Substitutions in a nanobody against a Vibrio DUF7659 family protein

The target is a DUF7659 family protein from Vibrio: MKSFQSYTQDKLRTVFKDMGAFFAFSNRQFNEARQEGVEYVALDAGLVVPKGNEQETLARLEQINKEAVSAFLKDHDKESIILDSLRNYECFYTGDISDCVDEMKGFNITEQEVMEVFFLRGTQLNDI

Starting nanobody, numbered sequentially along the chain: QVQLQESGGGLVQAGGSLRLSCAGSGRTLSNLDTAWFRQAPGKEREFVSSILWKDGSKVYRDSVKGRFTIARDNAANAVYLQMNSLKPEDTAVYYCAAYYPEARAFYWGQGTQVTVSS

The predicted pose of the binder on its target:
Amino acid sequence: MKSFQSYTQDKLRTVFKDMGAFFAFSNRQFNEARQEGVEYVALDAGLVVPKGNEQETLARLEQINKEAVSAFLKDHDKESIILDSLRNYECFYTGDISDCVDEMKGFNITEQEVMEVFFLRGTQLNDI
Amino acid sequence: QVQLQESGGGLVQAGGSLRLSCAGSGRTLSNLDTAWFRQAPGKEREFVSSILWKDGSKVYRDSVKGRFTIARDNAANAVYLQMNSLKPEDTAVYYCAAYYPEARAFYWGQGTQVTVSS
């Protein structure tokens, strides 16, 4: 299964280059990445953009995500996506599906669908 | 030795109510995710509702939201499904299930029949 990152990474590089955007989670990271003479605005989740680029950056990021989610769901069936997430978060070892449920929200996959896969496909696996 | 036993099924008229019970033996249910599934003749088994042990959050199939309520009674070592405003399409065998991480095993009850007449 192709990673979700493969659907977005080139487009994100282009947006960040075009907008002058970058991530910074500390003052050191900000000072290393900034251009002298440019005023910046901090957005959510450590995203930093030159003042004036806020709306266009967010709009381009939203569109990239929407297109990537659509392409990812077209290329992979929901059950496979859910199973990969359940395994990644070790849900069959812990019995705790909450991280999988949270991740699946970004793909419009419901908690009901996660629960169905967890119980039904878990029952069918040889290691149950 | 771990077992789940459903009870409370029966025949009811449309608009009526039933309460299903899932009793656990050999293991407490209080720290397990538990779920109700159902299977009508000729159809695949489908999710109905679940209750998550960690935060007590409840999940419902869209077609039963507002009509069914899942609850846990730790003192009785049981999970209940209160089914109100029953419809003929709710007719099915209802199964209780739990995942036991220490055994890496899913346990299913034998099922209880719910029949809703029009």

All structures and binding changes here are computational predictions, unconfirmed by measurement.

Trial 1. Would changing the binder's arginine 104 to glycine, in CDR3, disrupt binding?

Result: Yes, predicted binding weakens. Neither version has a reliably modelled position on the target, so no lost contact can be blamed. Glycine removes the side chain and may loosen the loop.

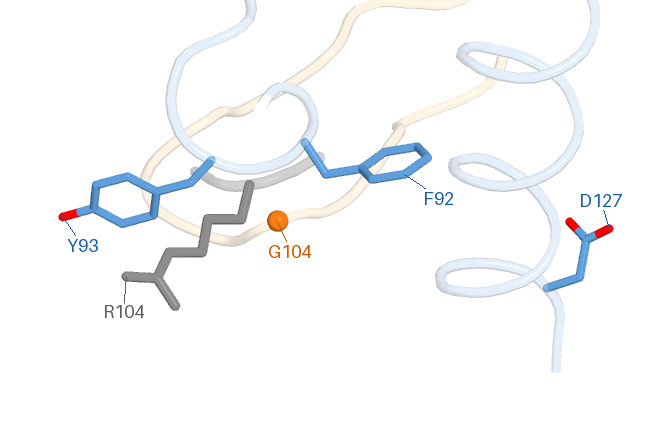
Arginine 104 (gray) to glycine (orange), with target Phe92, Tyr93 and Asp127 in blue. Only one of the repeated predictions is pictured each time, with dashes for its possible hydrogen bonds; the text goes by what most predictions agree on, which may be fewer bonds.

Trial 2. Does changing tyrosine 99 to glycine, in CDR3, make the binder hold on more tightly?

Result: Seemingly not; its predicted grip loosens. The binding arrangement is uncertain before and after, but losing a broad aromatic surface is a plausible cost.

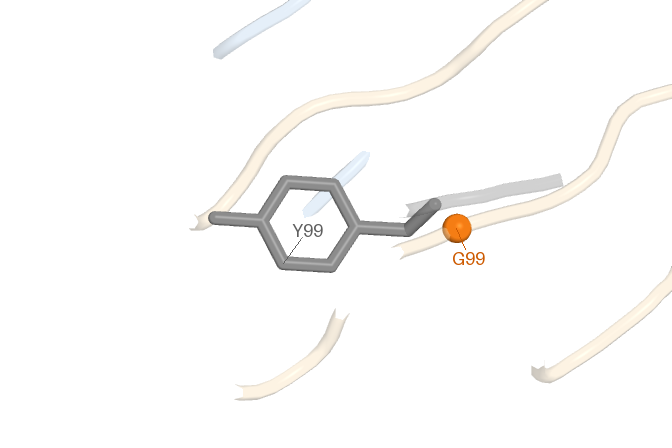
Tyrosine 99 to glycine, with the parent overlaid on the variant.

Trial 3. How does phenylalanine 106 to methionine, in CDR3, fare compared with the parent sequence?

Result: It fares worse in the prediction. There are no dependable contacts to compare, though a flexible chain may be a poor substitute for a flat, rigid ring.

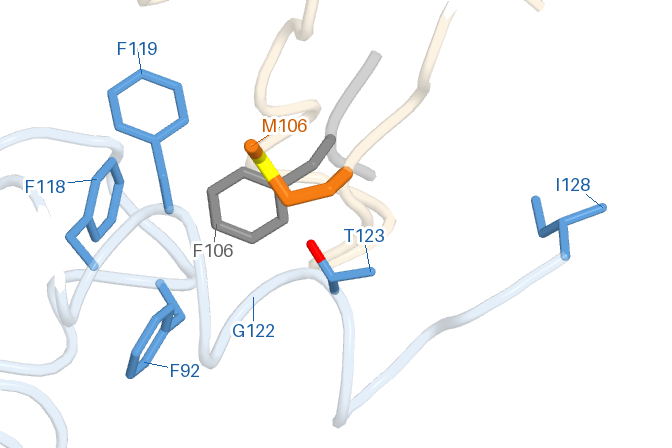
Phenylalanine 106 to methionine, with target residues including Phe92, Phe118 and Phe119.

Trial 4. Would serine 50 to tryptophan, in CDR2, count as an affinity-maturing change?

Result: No, it erodes predicted affinity. Tryptophan may be too bulky for a place that holds serine, but the complex is too uncertain to establish a clash.

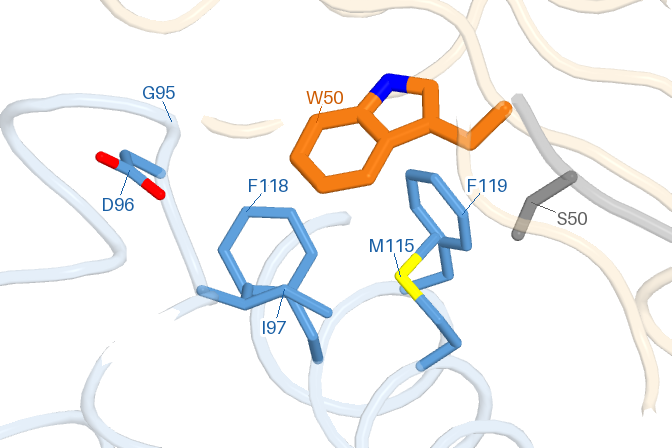
Serine 50 to tryptophan, with target residues including Met115, Phe118 and Phe119.

Trial 5. Up, down or flat: binding after leucine 52 to glycine, in CDR2?

Result: Down, by prediction. The loop gives up a hydrophobic side chain and gains flexibility. Either could matter, and with neither design settled on the target, contacts cannot say which.

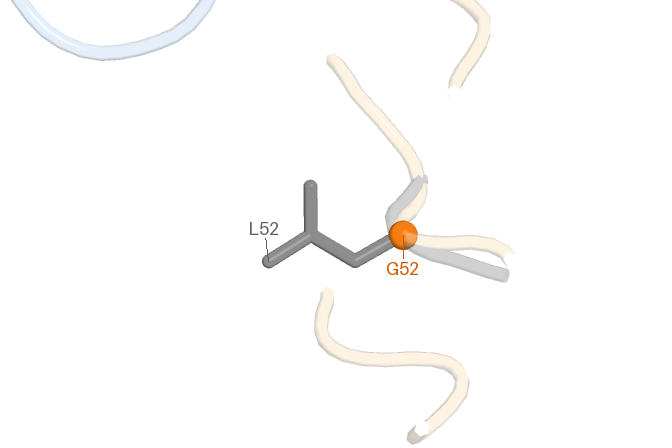
Leucine 52 to glycine, with the parent overlaid on the variant.

Trial 6. How does phenylalanine 106 to glutamate compare with the parent sequence in affinity?

Result: Its predicted affinity falls short. Placement remains uncertain, but since both methionine and negatively charged glutamate lose to phenylalanine, this CDR3 position seems to prefer the aromatic ring.

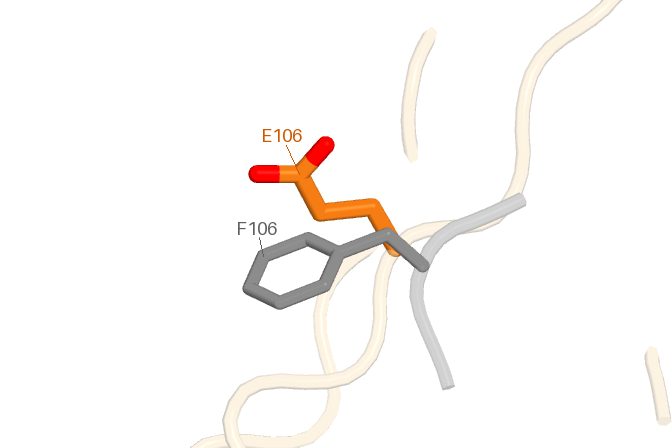
Phenylalanine 106 to glutamate, with the parent overlaid on the variant.

Trial 7. Would alanine 97 to threonine, at the base of CDR3, disrupt binding?

Result: No, predicted binding looks largely undisturbed. A modestly larger side chain appears tolerated, although neither model gives trustworthy contacts. The starting design remains the parent sequence.

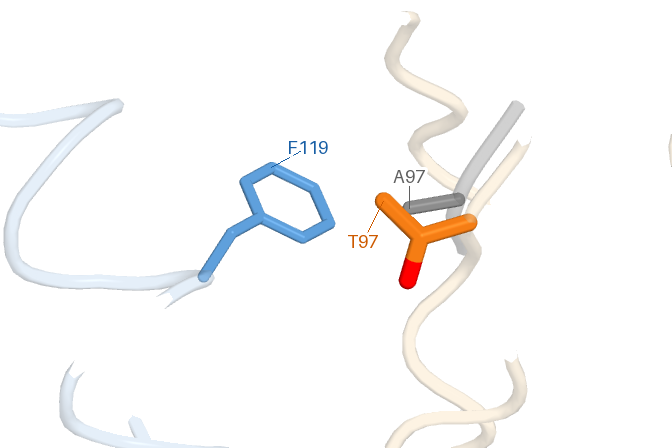
Alanine 97 to threonine, with target Phe119.

Trial 8. Does changing serine 57 to histidine, in CDR2, make the binder hold on more tightly?

Result: Seemingly yes; its predicted grip tightens. Where the serine version has no dependable placement, the variant settles on the target, with His57 hydrogen bonding to target Glu111. Histidine's longer reach probably brings a donor to that carboxylate. His57 joins the parent sequence.

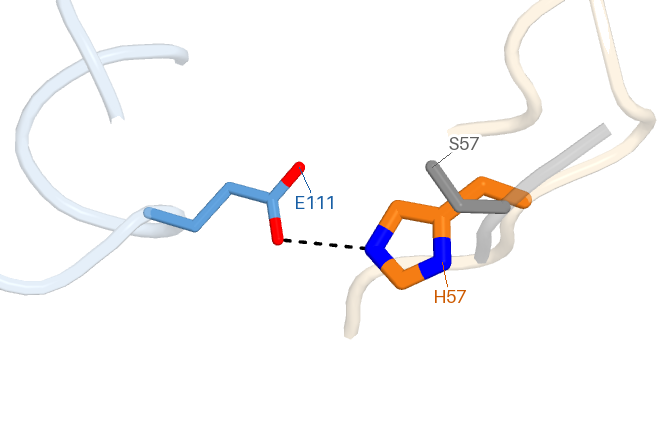
Serine 57 to histidine, with target Glu111.

Trial 9. How does arginine 104 to histidine, in CDR3, fare compared with the parent sequence?

Result: It fares better in the prediction. Arg104 rests against target Tyr93; His104 keeps that contact and adds a hydrogen bond to the Tyr93 backbone, suggesting that a compact polar ring suits this spot. Binder Tyr99 also gains a hydrogen bond to that backbone, and the backbone of binder Phe106 gains one to target Asn126. These gains apparently outweigh two losses in CDR2: the contact of Leu52 with target Met115 and the salt bridge from Lys54 to target Asp96. His104 is kept.

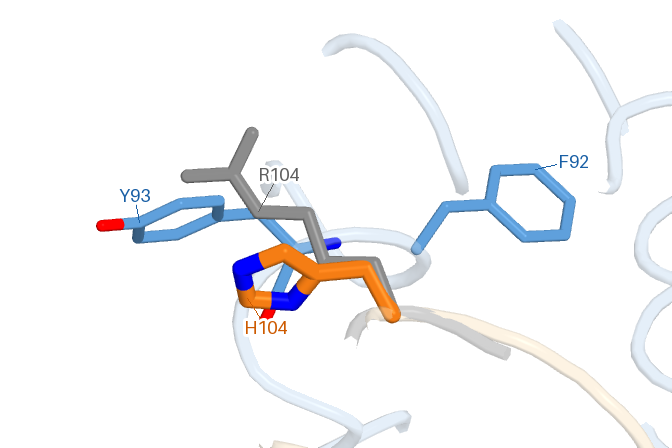
Arginine 104 to histidine, with target Phe92 and Tyr93.

Trial 10. Would threonine 34 to valine, in CDR1, count as an affinity-maturing change?

Result: Yes, it matures predicted affinity. Neither residue touches the target consistently, so direct contacts do not explain the gain. Swapping a hydroxyl for a methyl may improve the nanobody's own packing. Elsewhere, framework Asp62 gains a hydrogen bond to target Gln112. Val34 is carried forward.

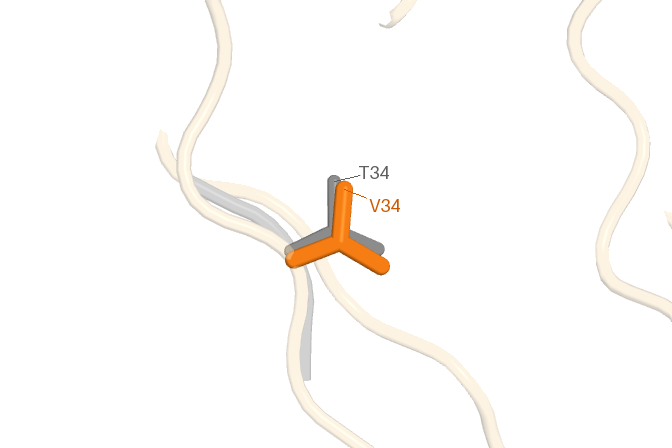
Threonine 34 to valine, with no target residue near enough to show.

Trial 11. Up, down or flat: binding after alanine 105 to lysine, in CDR3?

Result: Sharply down, by prediction. Ala105 only grazes target Asn126, yet with lysine the binder can no longer be placed reliably. A long, charged side chain may not fit where this loop meets the target. Ala105 stays.

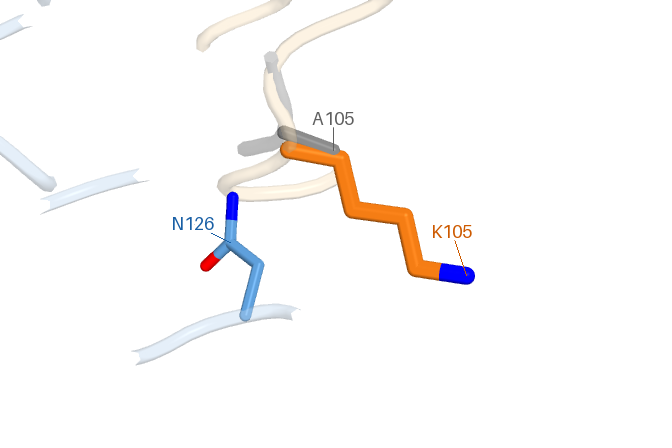
Alanine 105 to lysine, with target Asn126.

Trial 12. How does tyrosine 99 to tryptophan, in CDR3, compare with the parent sequence in affinity?

Result: It is predicted to outperform the parent. Both rings lie against target Gly95 and Phe118, but tryptophan gives up tyrosine's hydrogen bonds to the backbone of target Phe92 and Tyr93. Together with the glycine result, this suggests that aromatic surface matters more here than those bonds.

Other contacts shift too. Binder Arg45 now meets target Ile128, and binder Ala105 meets target Thr123 and Leu125. Binder Phe106 loses its packing against target Thr123 and its backbone hydrogen bond to Asn126, while binder Trp108 loses a hydrogen bond to Thr123. Trp99 joins the parent sequence.

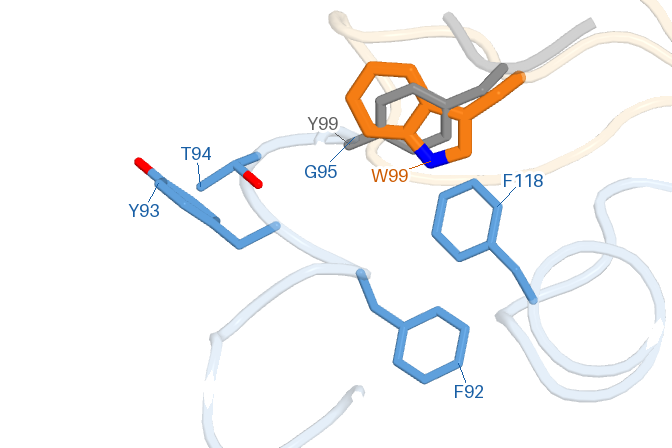
Tyrosine 99 to tryptophan, with target Phe92, Tyr93, Thr94, Gly95 and Phe118.

Trial 13. Would alanine 97 to leucine, in CDR3, disrupt binding?

Result: Yes, predicted binding is severely disrupted. Ala97 sits against target Phe119, whereas the leucine variant finds no convincing fit. Threonine is about neutral in the starting design, so there may be room for a little extra bulk, but probably not for leucine. Ala97 stays.

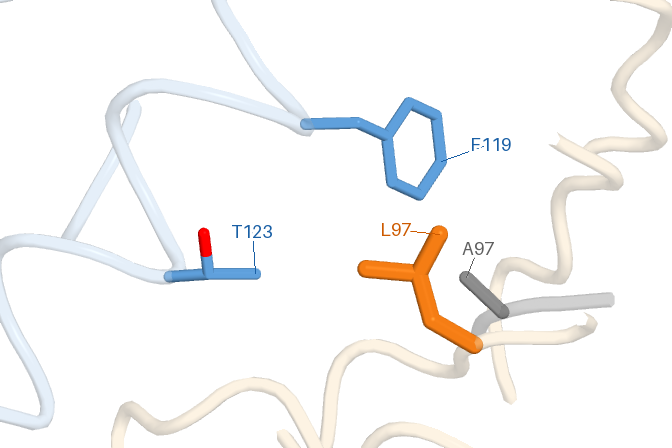
Alanine 97 to leucine, with target Phe119 and Thr123.

Trial 14. Does changing histidine 104 to isoleucine, in CDR3, make the binder hold on more tightly?

Result: Seemingly not; its predicted grip loosens greatly, and its placement becomes uncertain. Isoleucine's side chain cannot replace histidine's hydrogen bond to the backbone of target Tyr93. Since arginine and glycine also trail histidine, the position seems to reward ring packing combined with a well-placed polar group. His104 stays.

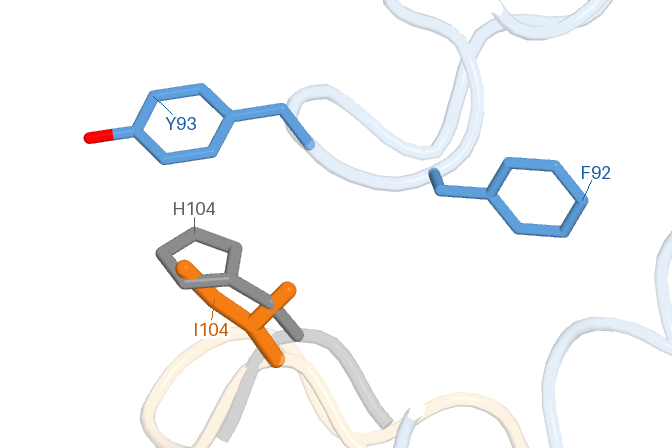
Histidine 104 to isoleucine, with target Phe92 and Tyr93.

Trial 15. How does alanine 35 to lysine, in CDR1, fare compared with the parent sequence?

Result: It fares far worse in the prediction. Ala35 nestles against target Phe119, and the variant has no well-defined binding arrangement. Lysine probably forces both bulk and charge into a tight hydrophobic contact. Ala35 stays.

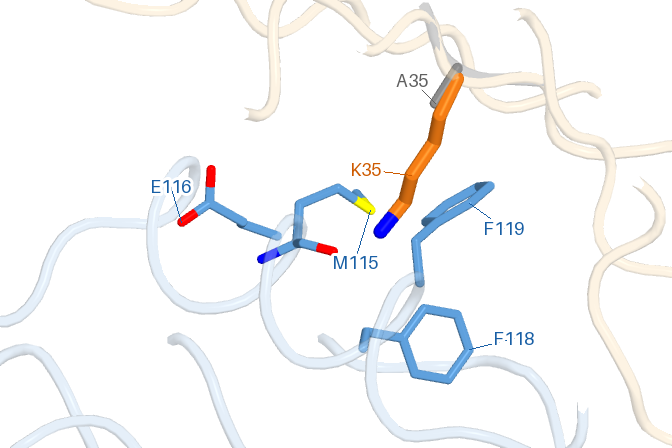
Alanine 35 to lysine, overlaid on the parent complex, with target Met115, Glu116, Phe118 and Phe119.

The best design comes from trial 12 and combines threonine 34 to valine, serine 57 to histidine, tyrosine 99 to tryptophan and arginine 104 to histidine. It is predicted to bind far better than the start, with moderate confidence in the modelled interface.

Final sequence: QVQLQESGGGLVQAGGSLRLSCAGSGRTLSNLDVAWFRQAPGKEREFVSSILWKDGHKVYRDSVKGRFTIARDNAANAVYLQMNSLKPEDTAVYYCAAWYPEAHAFYWGQGTQVTVSS

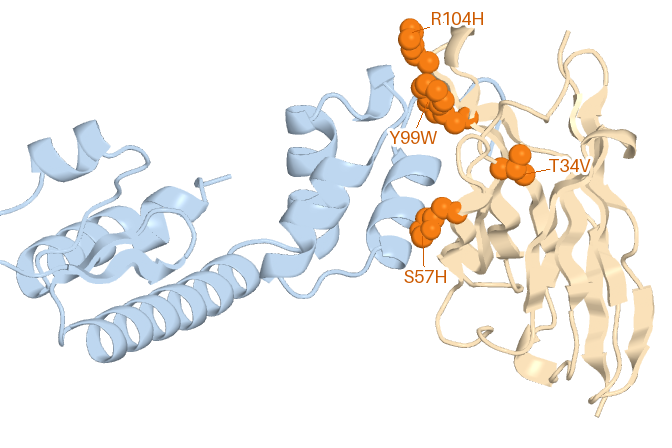
The final complex, with the target pale blue, the binder pale orange and the substituted side chains as orange spheres.

The predictions favor a binder that covers the target's hydrophobic helical surface around Phe118 and Phe119 with a mix of large rings and small side chains. The binder's Trp99 meets Phe118, its Phe106 meets both, and its framework Phe37 and Trp108 cover Phe119 and Leu120. Binder Ala35 and Ala97 fit closely against target Phe119, Ser50 against target Met115, and Ala105 against target Thr123 and Leu125.

Around this core, the predictions favor well-placed hydrogen bonds: binder His57 to target Glu111, His104 to the backbone of target Tyr93, Asp62 to target Gln112, and the Phe106 backbone to the target's backbone at Thr123 and Leu125. Valine is preferred over threonine at binder position 34, probably indirectly. The changes to avoid in the binder are large side chains at 35, 50, 97 and 105, glycine at 52, 99 and 104, and loss of the ring at 104 or 106.